User: What is the target, and where does the antibody sit on it?

Model: It is coenzyme PQQ synthesis protein D (PqqD) from Actinoalloteichus, possibly just one domain of it. The site spans strands, nearby loops and an adjoining helical surface. All structures and outcomes here come from computational prediction rather than experiment.

User: The target sequence is MSAPETPAPSTSVALAKGVSSTPVVDGLTLLDERSGMIYHLNHTGFLALTALLDGGTEAATAALCARYATTAQDARDDVVHLLATLEARRLVIRA

The starting antibody Fv is VH: QVQLVQSGAEVRKPGASTKVSCKASGYTFTDYAMHWVRQAPGQGLEWMGIIIPFIDLTTYAQKLQGRVTMTRDTSTSTVYMELSSLRSEDTAVYYCARGRDPYVLSIDDIGYWGQGTLVTVSS VL: QSVLTQPSSVSGTPGQRVTISCSGSSSNIGDYEVNWYQQLPGTAPKLLIYGNNNRPSGVPDRFSGSKSGTSASLAISGLQSEDEADYYCAAADSSGSQGVFGGGTKLTVL

Computed backbone of the complex, before any changes:
């Protein structure tokens, strides 16, 4: 029995306008140019965000599972939490 | 379980320095920011600064710039706050406090608090 | 002088709804999220509200937060004697480079 795995293709994630990114050692720094607030993502957050921008929550979940010893459910929960945080801070938008 | 255990109370003379430690456990140390906040007796909370442990990046309260240094030792999951040129008004309880959000670390995210360390500067 | 202004004290009776105000400016509350901390006597502060209006796990729903313009408010409904504590608002300030706390509000339950 295969599990149904339908990606959410209409839910593209992009950086919000006015948000810039700069890779740093083992991570990523985001600047919200609208407010001046700076956010720091460690290498796990950087990997997950990169995959979110490329292929949404399914891609980010897969990226975490490929990189870390984690269950698919735990990875998905982390991705959902990360995306919720990024949206609440207006760092990303659904495109 | 997240725990932040701070070093014990200290008594210092004016002009000396103090260095307070904060040992973290129960989570991945480099995933979260760490803040220092102090509270003089009978007074309010005063933010002292933040350290981002995975890149050893610090930002200090403007009023303390030049007197405060925050460092970390990732091998022991410990953050340190050193305050120099102590004055009587530096008498306070010093708290370390961890951010709530993993992965997206920022200056406004203060979540879990250590037990506090009383530093008394006797005149 | 605290950058965020709170009343020094508020009081209420059990069962009452009380509010604690936090006034800032466009350089802090106007642009940034507000957190609230509860400090019971003799204890470390505890996160009560984050992101303007979110309760962490374990915080009763009679605590609520809101933000409008450059001001924020903490509301406590169904006031109980164990709510007697100091309450602090907090936000980022000055281009996100500083953290600031309000001066604190002592809540007395009569």
């Amino acid at each position: 029995m295969s599990a149904p795995e339908t990606p959410a293709p209409s839910t593209s994630v992009a950086l919000a306008k006015g948000v810039s990114s700069t890779p740093v050692v083992d991570g990523l720094t985001l600047l919200d140019e609208r407010s001046g607030m700076i956010y720091h993502l460690n290498h796990t957050g950087f990997l997950a965000l990169t995959a979110l921008l490329d292929g949404g929550t399914e891609a980010a979940t897969a990226a975490l599972c490929a990189r870390y010893a984690t269950t698919a459910q735990d990875a998905r929960d982390d991705v959902v939490h990360l995306l919720a945080t990024l949206e609440a801070r207006r760092l990303v938008i659904r495109a | 379980q997240v725990q932040l255990v701070q070093s014990g109370a200290e008594v210092r003379k004016p002009g000396a320095s103090t260095k307070v430690s904060c040992k973290a456990s129960g989570y991945t140390f480099t995933d979260y920011a760490m803040h220092w906040v102090r509270q003089a007796p009978g007074q309010g909370l005063e933010w002292m600064g933040i350290i981002i442990p995975f890149i050893d990046l610090t930002t200090y309260a403007q009023k303390l710039q030049g007197r405060v240094t925050m460092t970390r030792d990732t091998s022991t999951s410990t953050v340190y706050m050193e305050l120099s040129s102590l004055r009587s008004e530096d008498t306070a309880v010093y708290y370390c406090a961890r951010g709530r959000d993993p992965y997206v670390l920022s200056i406004d995210d203060i979540g879990y608090w250590g037990q506090g360390t009383l530093v008394t500067v006797s005149s | 002088q605290s950058v965020l202004t709170q009343p020094s004290s508020v009081s209420g009776t059990p069962g009452q709804r009380v509010t604690i105000s936090c006034s800032g400016s466009s350089s802090n509350i106007g642009d940034y999220e507000v957190n609230w901390y509860q400090q019971l006597p003799g204890t470390a502060p505890k996160l009560l509200i984050y992101g303007n209006n979110n309760r962490p796990s374990g915080v009763p729903d009679r605590f609520s937060g809101s933000k409008s313009g450059t001001s924020a408010s903490l509301a406590i409904s169904g006031l109980q004697s164990e709510d007697e504590a100091d309450y602090y608002c907090a936000a980022a300030d000055s281009s996100g480079s500083q953290g600031v706390f309000g001066g604190g509000t002592k809540l007395t339950v009569l």

How do they meet?

Model: Numbering runs sequentially along each chain, not by an antibody scheme. H: and L: mark the heavy and light chains, and unprefixed residues belong to the target. CDR-H3 reaches across the strand from Met37 to Leu41 and the helical residues Thr44, His81, Thr85 and Arg89. CDR-H1 and CDR-H2 lie around His40 and Asn42, while CDR-L1 meets Ser35, Met37 and Arg89. Each step is compared with the working design, the best one so far.

User: What does H:p.Asp101His do in CDR-H3?

Model: Predicted binding is greatly reduced. The aspartate rests against Thr85, and with histidine the complex cannot be modelled reliably. A small acid may suit this spot near His81 and Arg89 better than a ring does. The starting design stays.

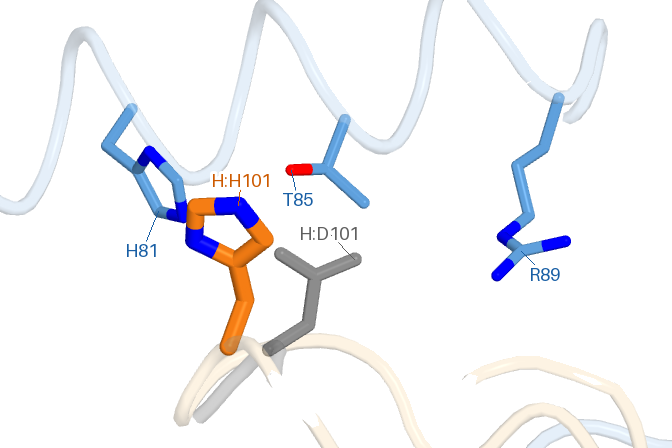
H:p.Asp101His, laid onto the earlier pose near His81, Thr85 and Arg89, with the old side chain gray, the new one orange and target residues blue. Only one of the repeated predictions is pictured each time, with dashes for its possible hydrogen bonds; the text goes by what most predictions agree on, which may be fewer bonds.

User: And H:p.Tyr103Trp, in the same loop?

Model: This also leaves predicted binding sharply reduced. The tyrosine lies against Thr44, whereas the tryptophan variant has no dependable placement. Its double ring may be too large for the space beside the helices.

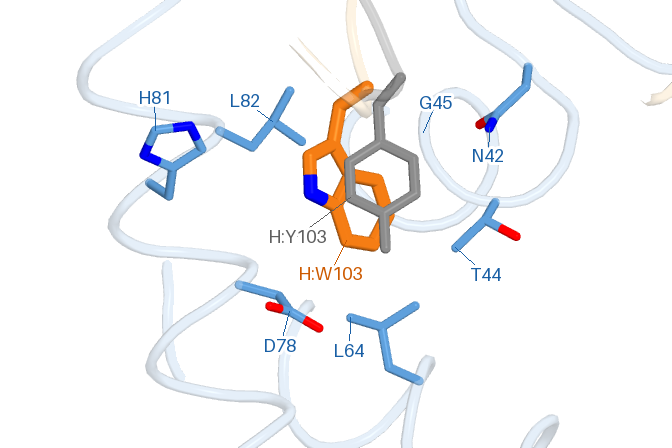
H:p.Tyr103Trp with Asn42, Thr44, Gly45, Asp78, His81 and Leu82.

User: How does H:p.Asp31Lys fare in CDR-H1?

Model: Predicted binding is reduced by a wide margin. The aspartate hydrogen-bonds to Asn42, and with lysine the model is unsure how the proteins meet. Either the extra length or the reversed charge could be responsible.

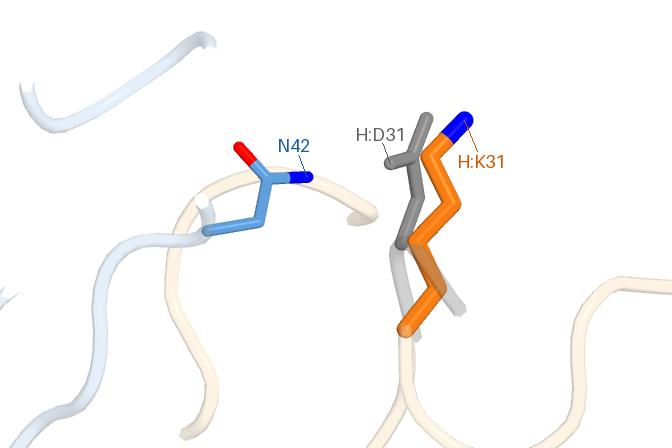
H:p.Asp31Lys beside Asn42.

User: What about L:p.Tyr32Phe in CDR-L1?

Model: Predicted binding is improved, and this becomes the working design. The tyrosine leans on Ser35 and Met37 and hydrogen-bonds to the Ser35 backbone. Phenylalanine gives up that bond but keeps both ring contacts. The ring seems to be what matters, and the hydroxyl's bond may not repay the cost of taking it out of water.

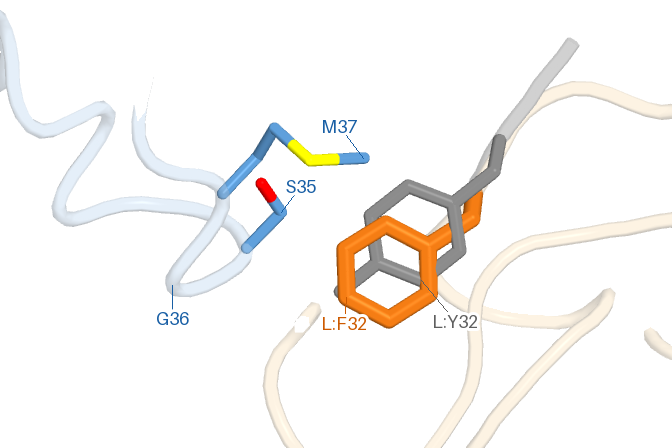
L:p.Tyr32Phe with Ser35, Gly36 and Met37.

User: Back in CDR-H3, what follows from H:p.Ser106Ile?

Model: Predicted binding is reduced, so the serine stays. It touches Tyr39 and hydrogen-bonds to Arg89, while isoleucine only presses against Arg89. Elsewhere, H:Pro102 gains a backbone bond to Asn42 and contacts form with Gly45 and Ser35, but the H:Asp31 bond to Asn42 disappears, along with contacts to His40 and Leu86. The branched side chain probably shifts the loop's seating.

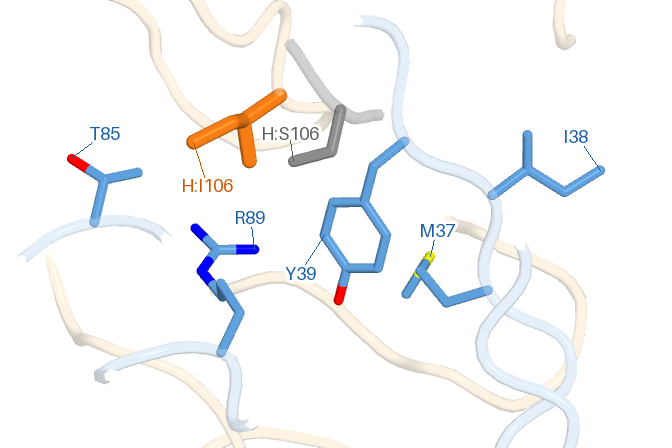
H:p.Ser106Ile with Met37, Ile38, Tyr39, Thr85 and Arg89.

User: What happens with H:p.Phe54Tyr in CDR-H2?

Model: The change gives reduced predicted binding and is dropped. Phenylalanine lies against Asp26, His40, Leu41 and Asn42. Tyrosine adds a hydrogen bond to the Leu41 backbone but loses His40, suggesting that accommodating a polar group pulls the ring from a better position.

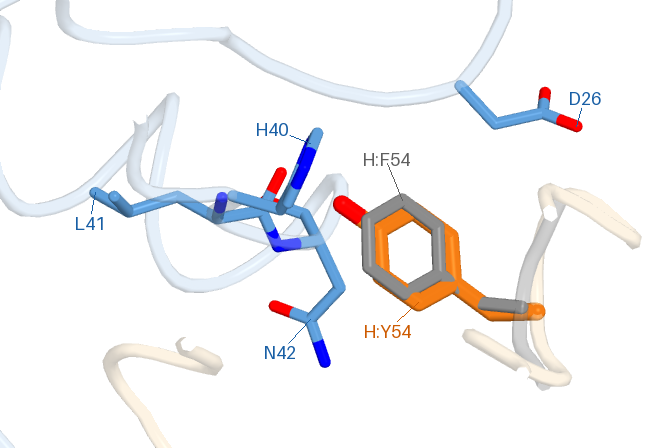
H:p.Phe54Tyr with Asp26, His40, Leu41 and Asn42.

User: And H:p.Ser106Ala?

Model: Predicted binding is greatly improved, and the alanine joins L:Phe32 in the working design. It keeps the Tyr39 contact and forgoes the hydrogen bond to Arg89. H:Pro102 gains a backbone bond to Asn42 and H:Phe54 loses touch with His40, but both also happen with isoleucine, so they cannot explain the gain alone. The likelier reading is that a tight space beside Tyr39 favors a very small nonpolar group.

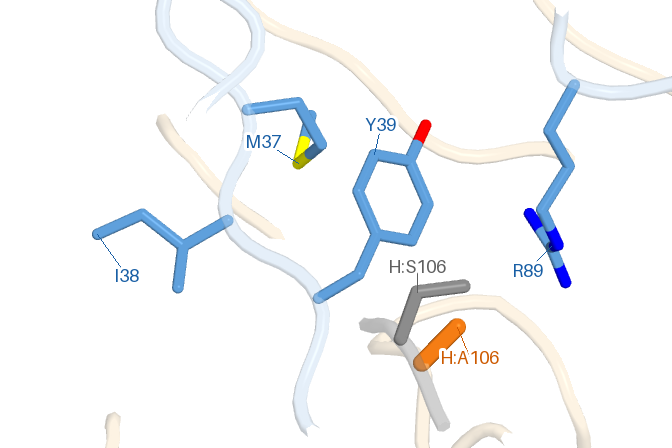
H:p.Ser106Ala with Met37, Ile38, Tyr39 and Arg89.

User: What is the effect of L:p.Ser94Pro in CDR-L3?

Model: Predicted binding is essentially unchanged, and the serine remains. It only grazes Ser35 and Met37, and proline just brushes Ser35. This position at the rim appears to contribute little with either residue.

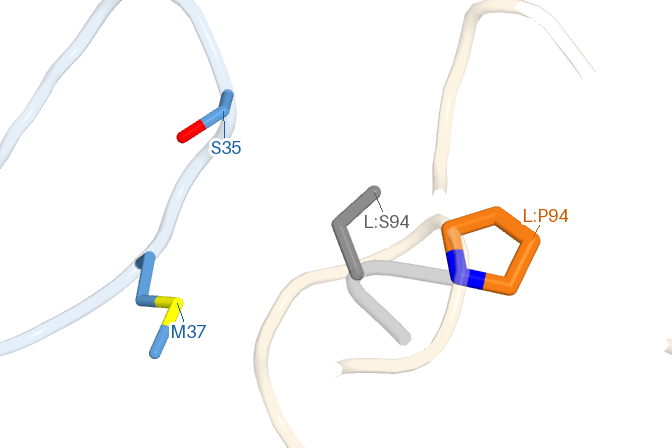
L:p.Ser94Pro near Ser35 and Met37.

User: How about H:p.Val104Phe, in the middle of CDR-H3?

Model: Here predicted binding is reduced, so valine is kept. It nestles among Tyr39, Leu41 and Thr85. Phenylalanine retains these and reaches Leu86, Arg89 and Leu91. Further away, H:Asp31 bonds to His43, L:Asp31 forms a salt bridge with Arg90 and L:Ser94 meets Met37, but H:Asp101 loses its hydrogen bond to Thr85. The ring may overfill the hollow and displace the loop, so more contacts need not mean a better fit.

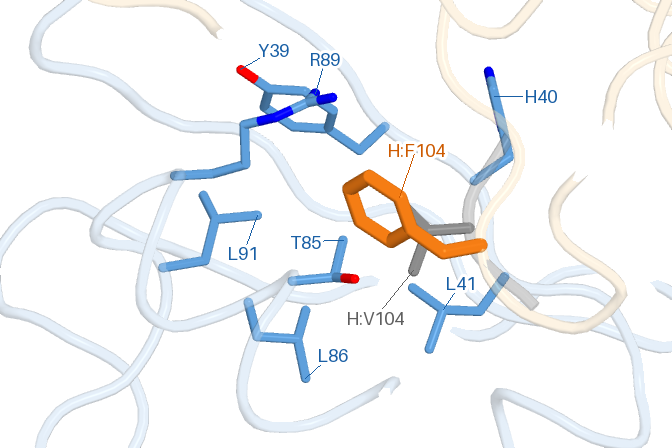
H:p.Val104Phe with Tyr39, Leu41, Thr85, Leu86, Arg89 and Leu91.

User: What does H:p.Tyr103Ile do?

Model: Predicted binding is strongly reduced. In the working design, the tyrosine lies against Thr44, Gly45, Asp78 and Leu82, hydrogen-bonds to Asp78, and makes a backbone-to-backbone bond with Asn42. Isoleucine keeps only the backbone bond, and H:Phe54 loses Leu41. A shorter, branched side chain apparently cannot fill a pocket that suits a flat ring.

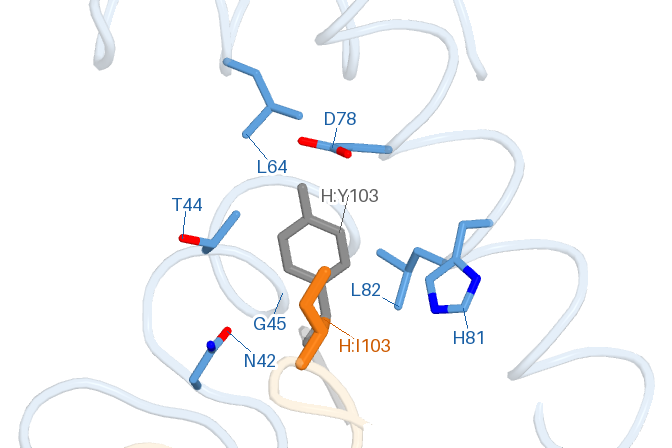
H:p.Tyr103Ile with Asn42, Thr44, Gly45, Asp78, His81 and Leu82.

User: And H:p.Tyr103Phe at the same position?

Model: This step brings improved predicted binding and is carried forward. Phenylalanine preserves the backbone bond to Asn42 and the tyrosine's packing, and adds His81. The hydrogen bond to Asp78 goes, but without the hydroxyl the ring may settle more snugly between the helices.

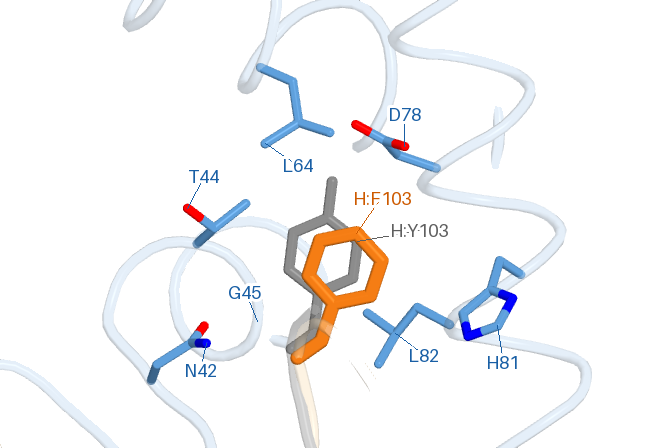
H:p.Tyr103Phe with Asn42, Thr44, Gly45, Asp78, His81 and Leu82.

User: From there, what about H:p.Phe103Thr?

Model: Predicted binding is heavily reduced, and the phenylalanine stays. Of the ring's contacts, threonine retains only Leu82, and even the backbone bond to Asn42 goes. H:Asp31 also loses its backbone bond to Asn42, and H:Pro102 leaves His81. Filling this pocket seems to steady the neighboring contacts too.

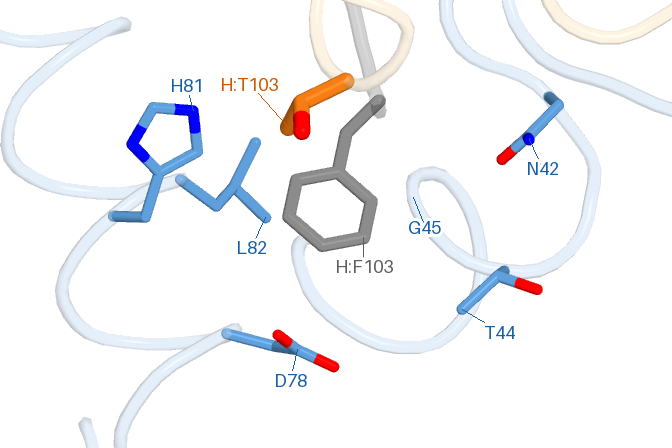
H:p.Phe103Thr with Asn42, Thr44, Gly45, Asp78, His81 and Leu82.

User: How does H:p.Asp31Asn turn out?

Model: Predicted binding is reduced, so the aspartate is retained. It now holds Asn42 through a backbone hydrogen bond. Asparagine still bonds to Asn42, but H:Phe103 loses both its backbone bond there and its Gly45 contact, and H:Ile55 loses Val24. Together with the lysine result, this suggests that the negative charge helps, although no salt bridge is seen to explain it.

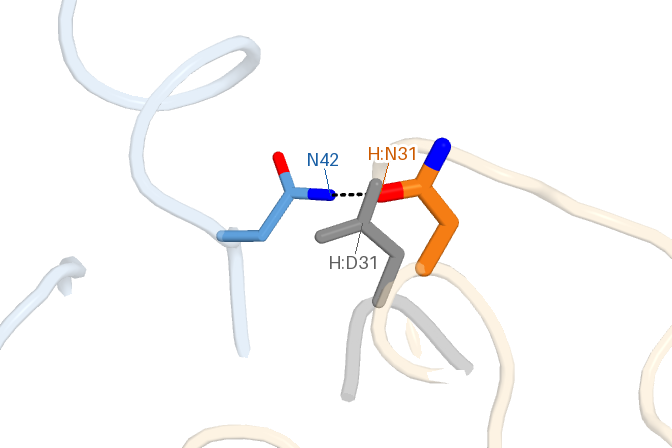
H:p.Asp31Asn beside Asn42.

User: What comes of H:p.Phe54His?

Model: With histidine, predicted binding is reduced. In the current working design, phenylalanine covers Asp26, Gly27, His40, Leu41 and Asn42. Histidine merely skims Val25 and Asp26, while H:Ile55 picks up His40. As with tyrosine, a more polar ring seems to fit this patch less well, and phenylalanine stays.

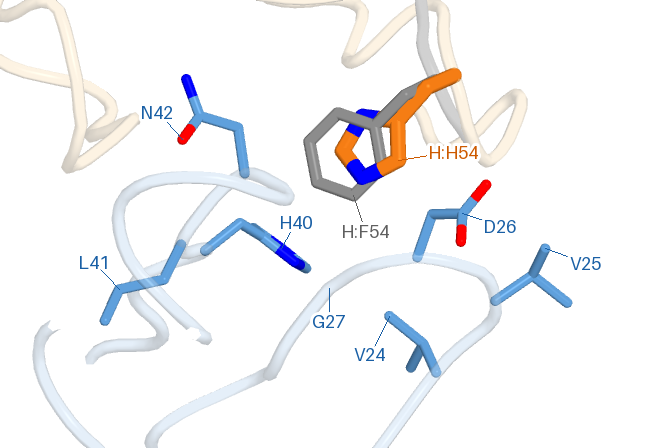
H:p.Phe54His with Val24, Val25, Asp26, Gly27, His40, Leu41 and Asn42.

User: And L:p.Gly99Val in CDR-L3?

Model: Predicted binding is reduced, and the change is set aside. Neither residue makes a lasting contact with the target, so direct contacts do not explain this. H:Asp31 trades its backbone bond to Asn42 for another hydrogen bond to that residue, H:Pro102 loses its bond there, and H:Ile55 leaves Val24. Glycine may allow a loop shape that supports the heavy chain indirectly.

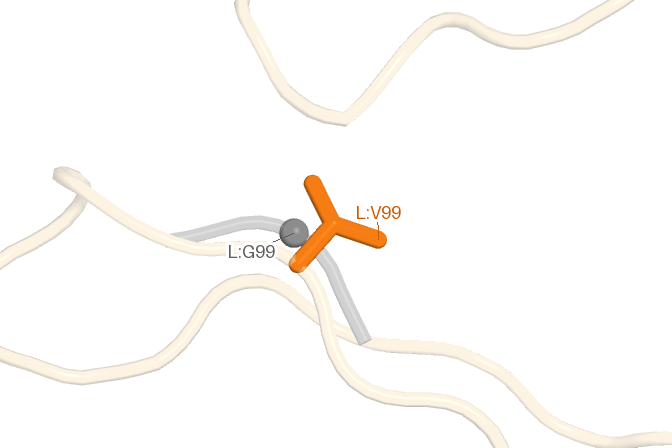
H:/L: interface aside, L:p.Gly99Val appears with no target residue close enough to be drawn.

User: What does H:p.Asp108Glu do in CDR-H3?

Model: It leaves predicted binding greatly reduced. Aspartate both touches Met37 and forms a salt bridge with Arg89. Glutamate keeps the bridge but loses Met37, and H:Ile55 again loses Val24. The charge is the same, so the shorter reach of aspartate is probably what fits.

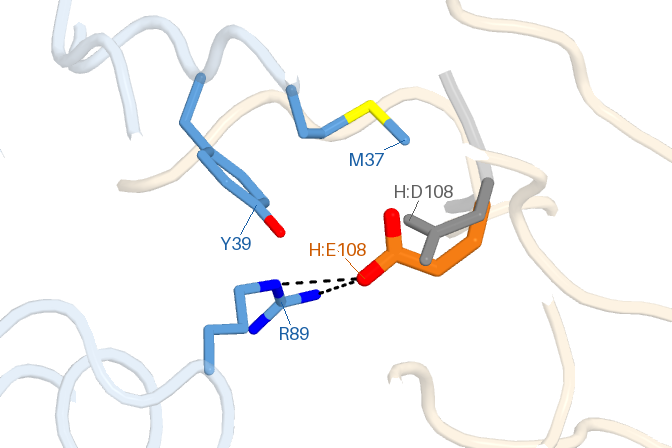
H:p.Asp108Glu with Met37, Tyr39 and Arg89.

User: What about H:p.Leu105Trp?

Model: Predicted binding is markedly reduced. The leucine rests on His40, and their backbones share a hydrogen bond. Tryptophan yields no trustworthy model of the complex, perhaps because its bulk keeps the loop from lying along the target strand.

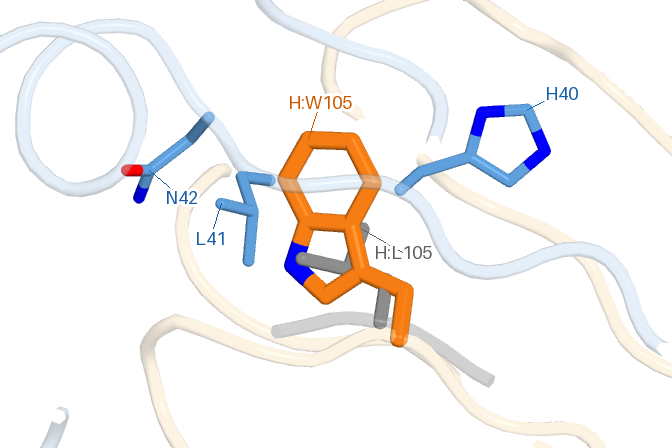
H:p.Leu105Trp with His40, Leu41 and Asn42.

User: And H:p.Ile107Leu?

Model: Predicted binding is greatly reduced, and the isoleucine stays. It sits against Met37, whereas the leucine variant cannot be placed with any certainty. The two are equal in size, so the contacts offer little explanation, though branching next to the backbone may help hold the loop's shape.

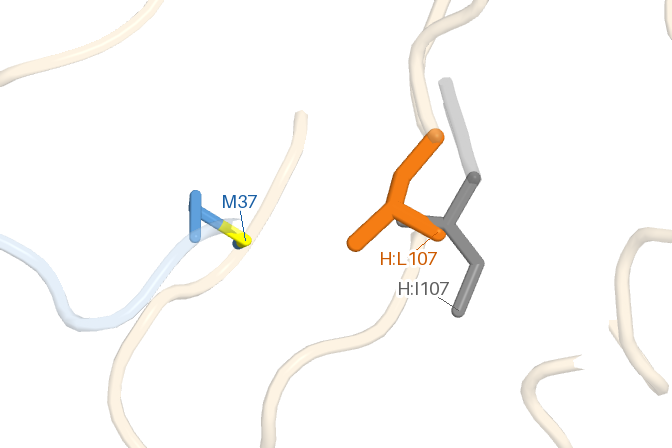
H:p.Ile107Leu beside Met37.

User: Which design is best overall?

Model: The one carrying H:p.Tyr103Phe/p.Ser106Ala and L:p.Tyr32Phe. Its predicted binding is greatly improved over the start, and its interface is modelled with confidence. Each retained change removes a hydroxyl while keeping the packing.

Its sequence is VH: QVQLVQSGAEVRKPGASTKVSCKASGYTFTDYAMHWVRQAPGQGLEWMGIIIPFIDLTTYAQKLQGRVTMTRDTSTSTVYMELSSLRSEDTAVYYCARGRDPFVLAIDDIGYWGQGTLVTVSS VL: QSVLTQPSSVSGTPGQRVTISCSGSSSNIGDFEVNWYQQLPGTAPKLLIYGNNNRPSGVPDRFSGSKSGTSASLAISGLQSEDEADYYCAAADSSGSQGVFGGGTKLTVL

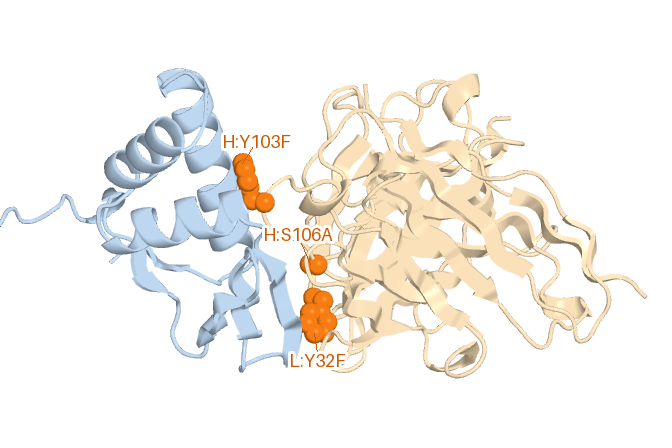
The whole final complex, with the target pale blue, the antibody pale orange and the side chains that differ from the start as orange spheres.

User: So what does this target want from a binder?

Model: The predictions favor a closely fitted CDR-H3 that makes backbone hydrogen bonds with His40 and Asn42 and places nonpolar side chains of the right size. H:103 prefers phenylalanine in the pocket formed by Thr44, Gly45, Asp78, His81 and Leu82. H:104 suits a compact valine among Tyr39, Leu41 and Thr85, H:105 a leucine on His40, H:106 an alanine beside Tyr39, and H:107 an isoleucine on Met37. Plain phenyl rings are favored on the flanks, at H:54 over the patch around His40 and at L:32 against Ser35 and Met37.

Short acids supply the polar anchors: H:Asp31 at Asn42, H:Asp101 at His81 and Thr85, and H:Asp108 at Arg89, which also pairs with L:Glu33, a position left untested.

The predictions argue against added bulk at H:103 through H:106, losing the ring at H:103, polar rings at H:54, and replacing those aspartates. Even mild changes at H:107 and H:108 are costly, as is valine in place of L:Gly99. At this site, modelled binding tends to reward a close fit more than an extra side-chain hydrogen bond.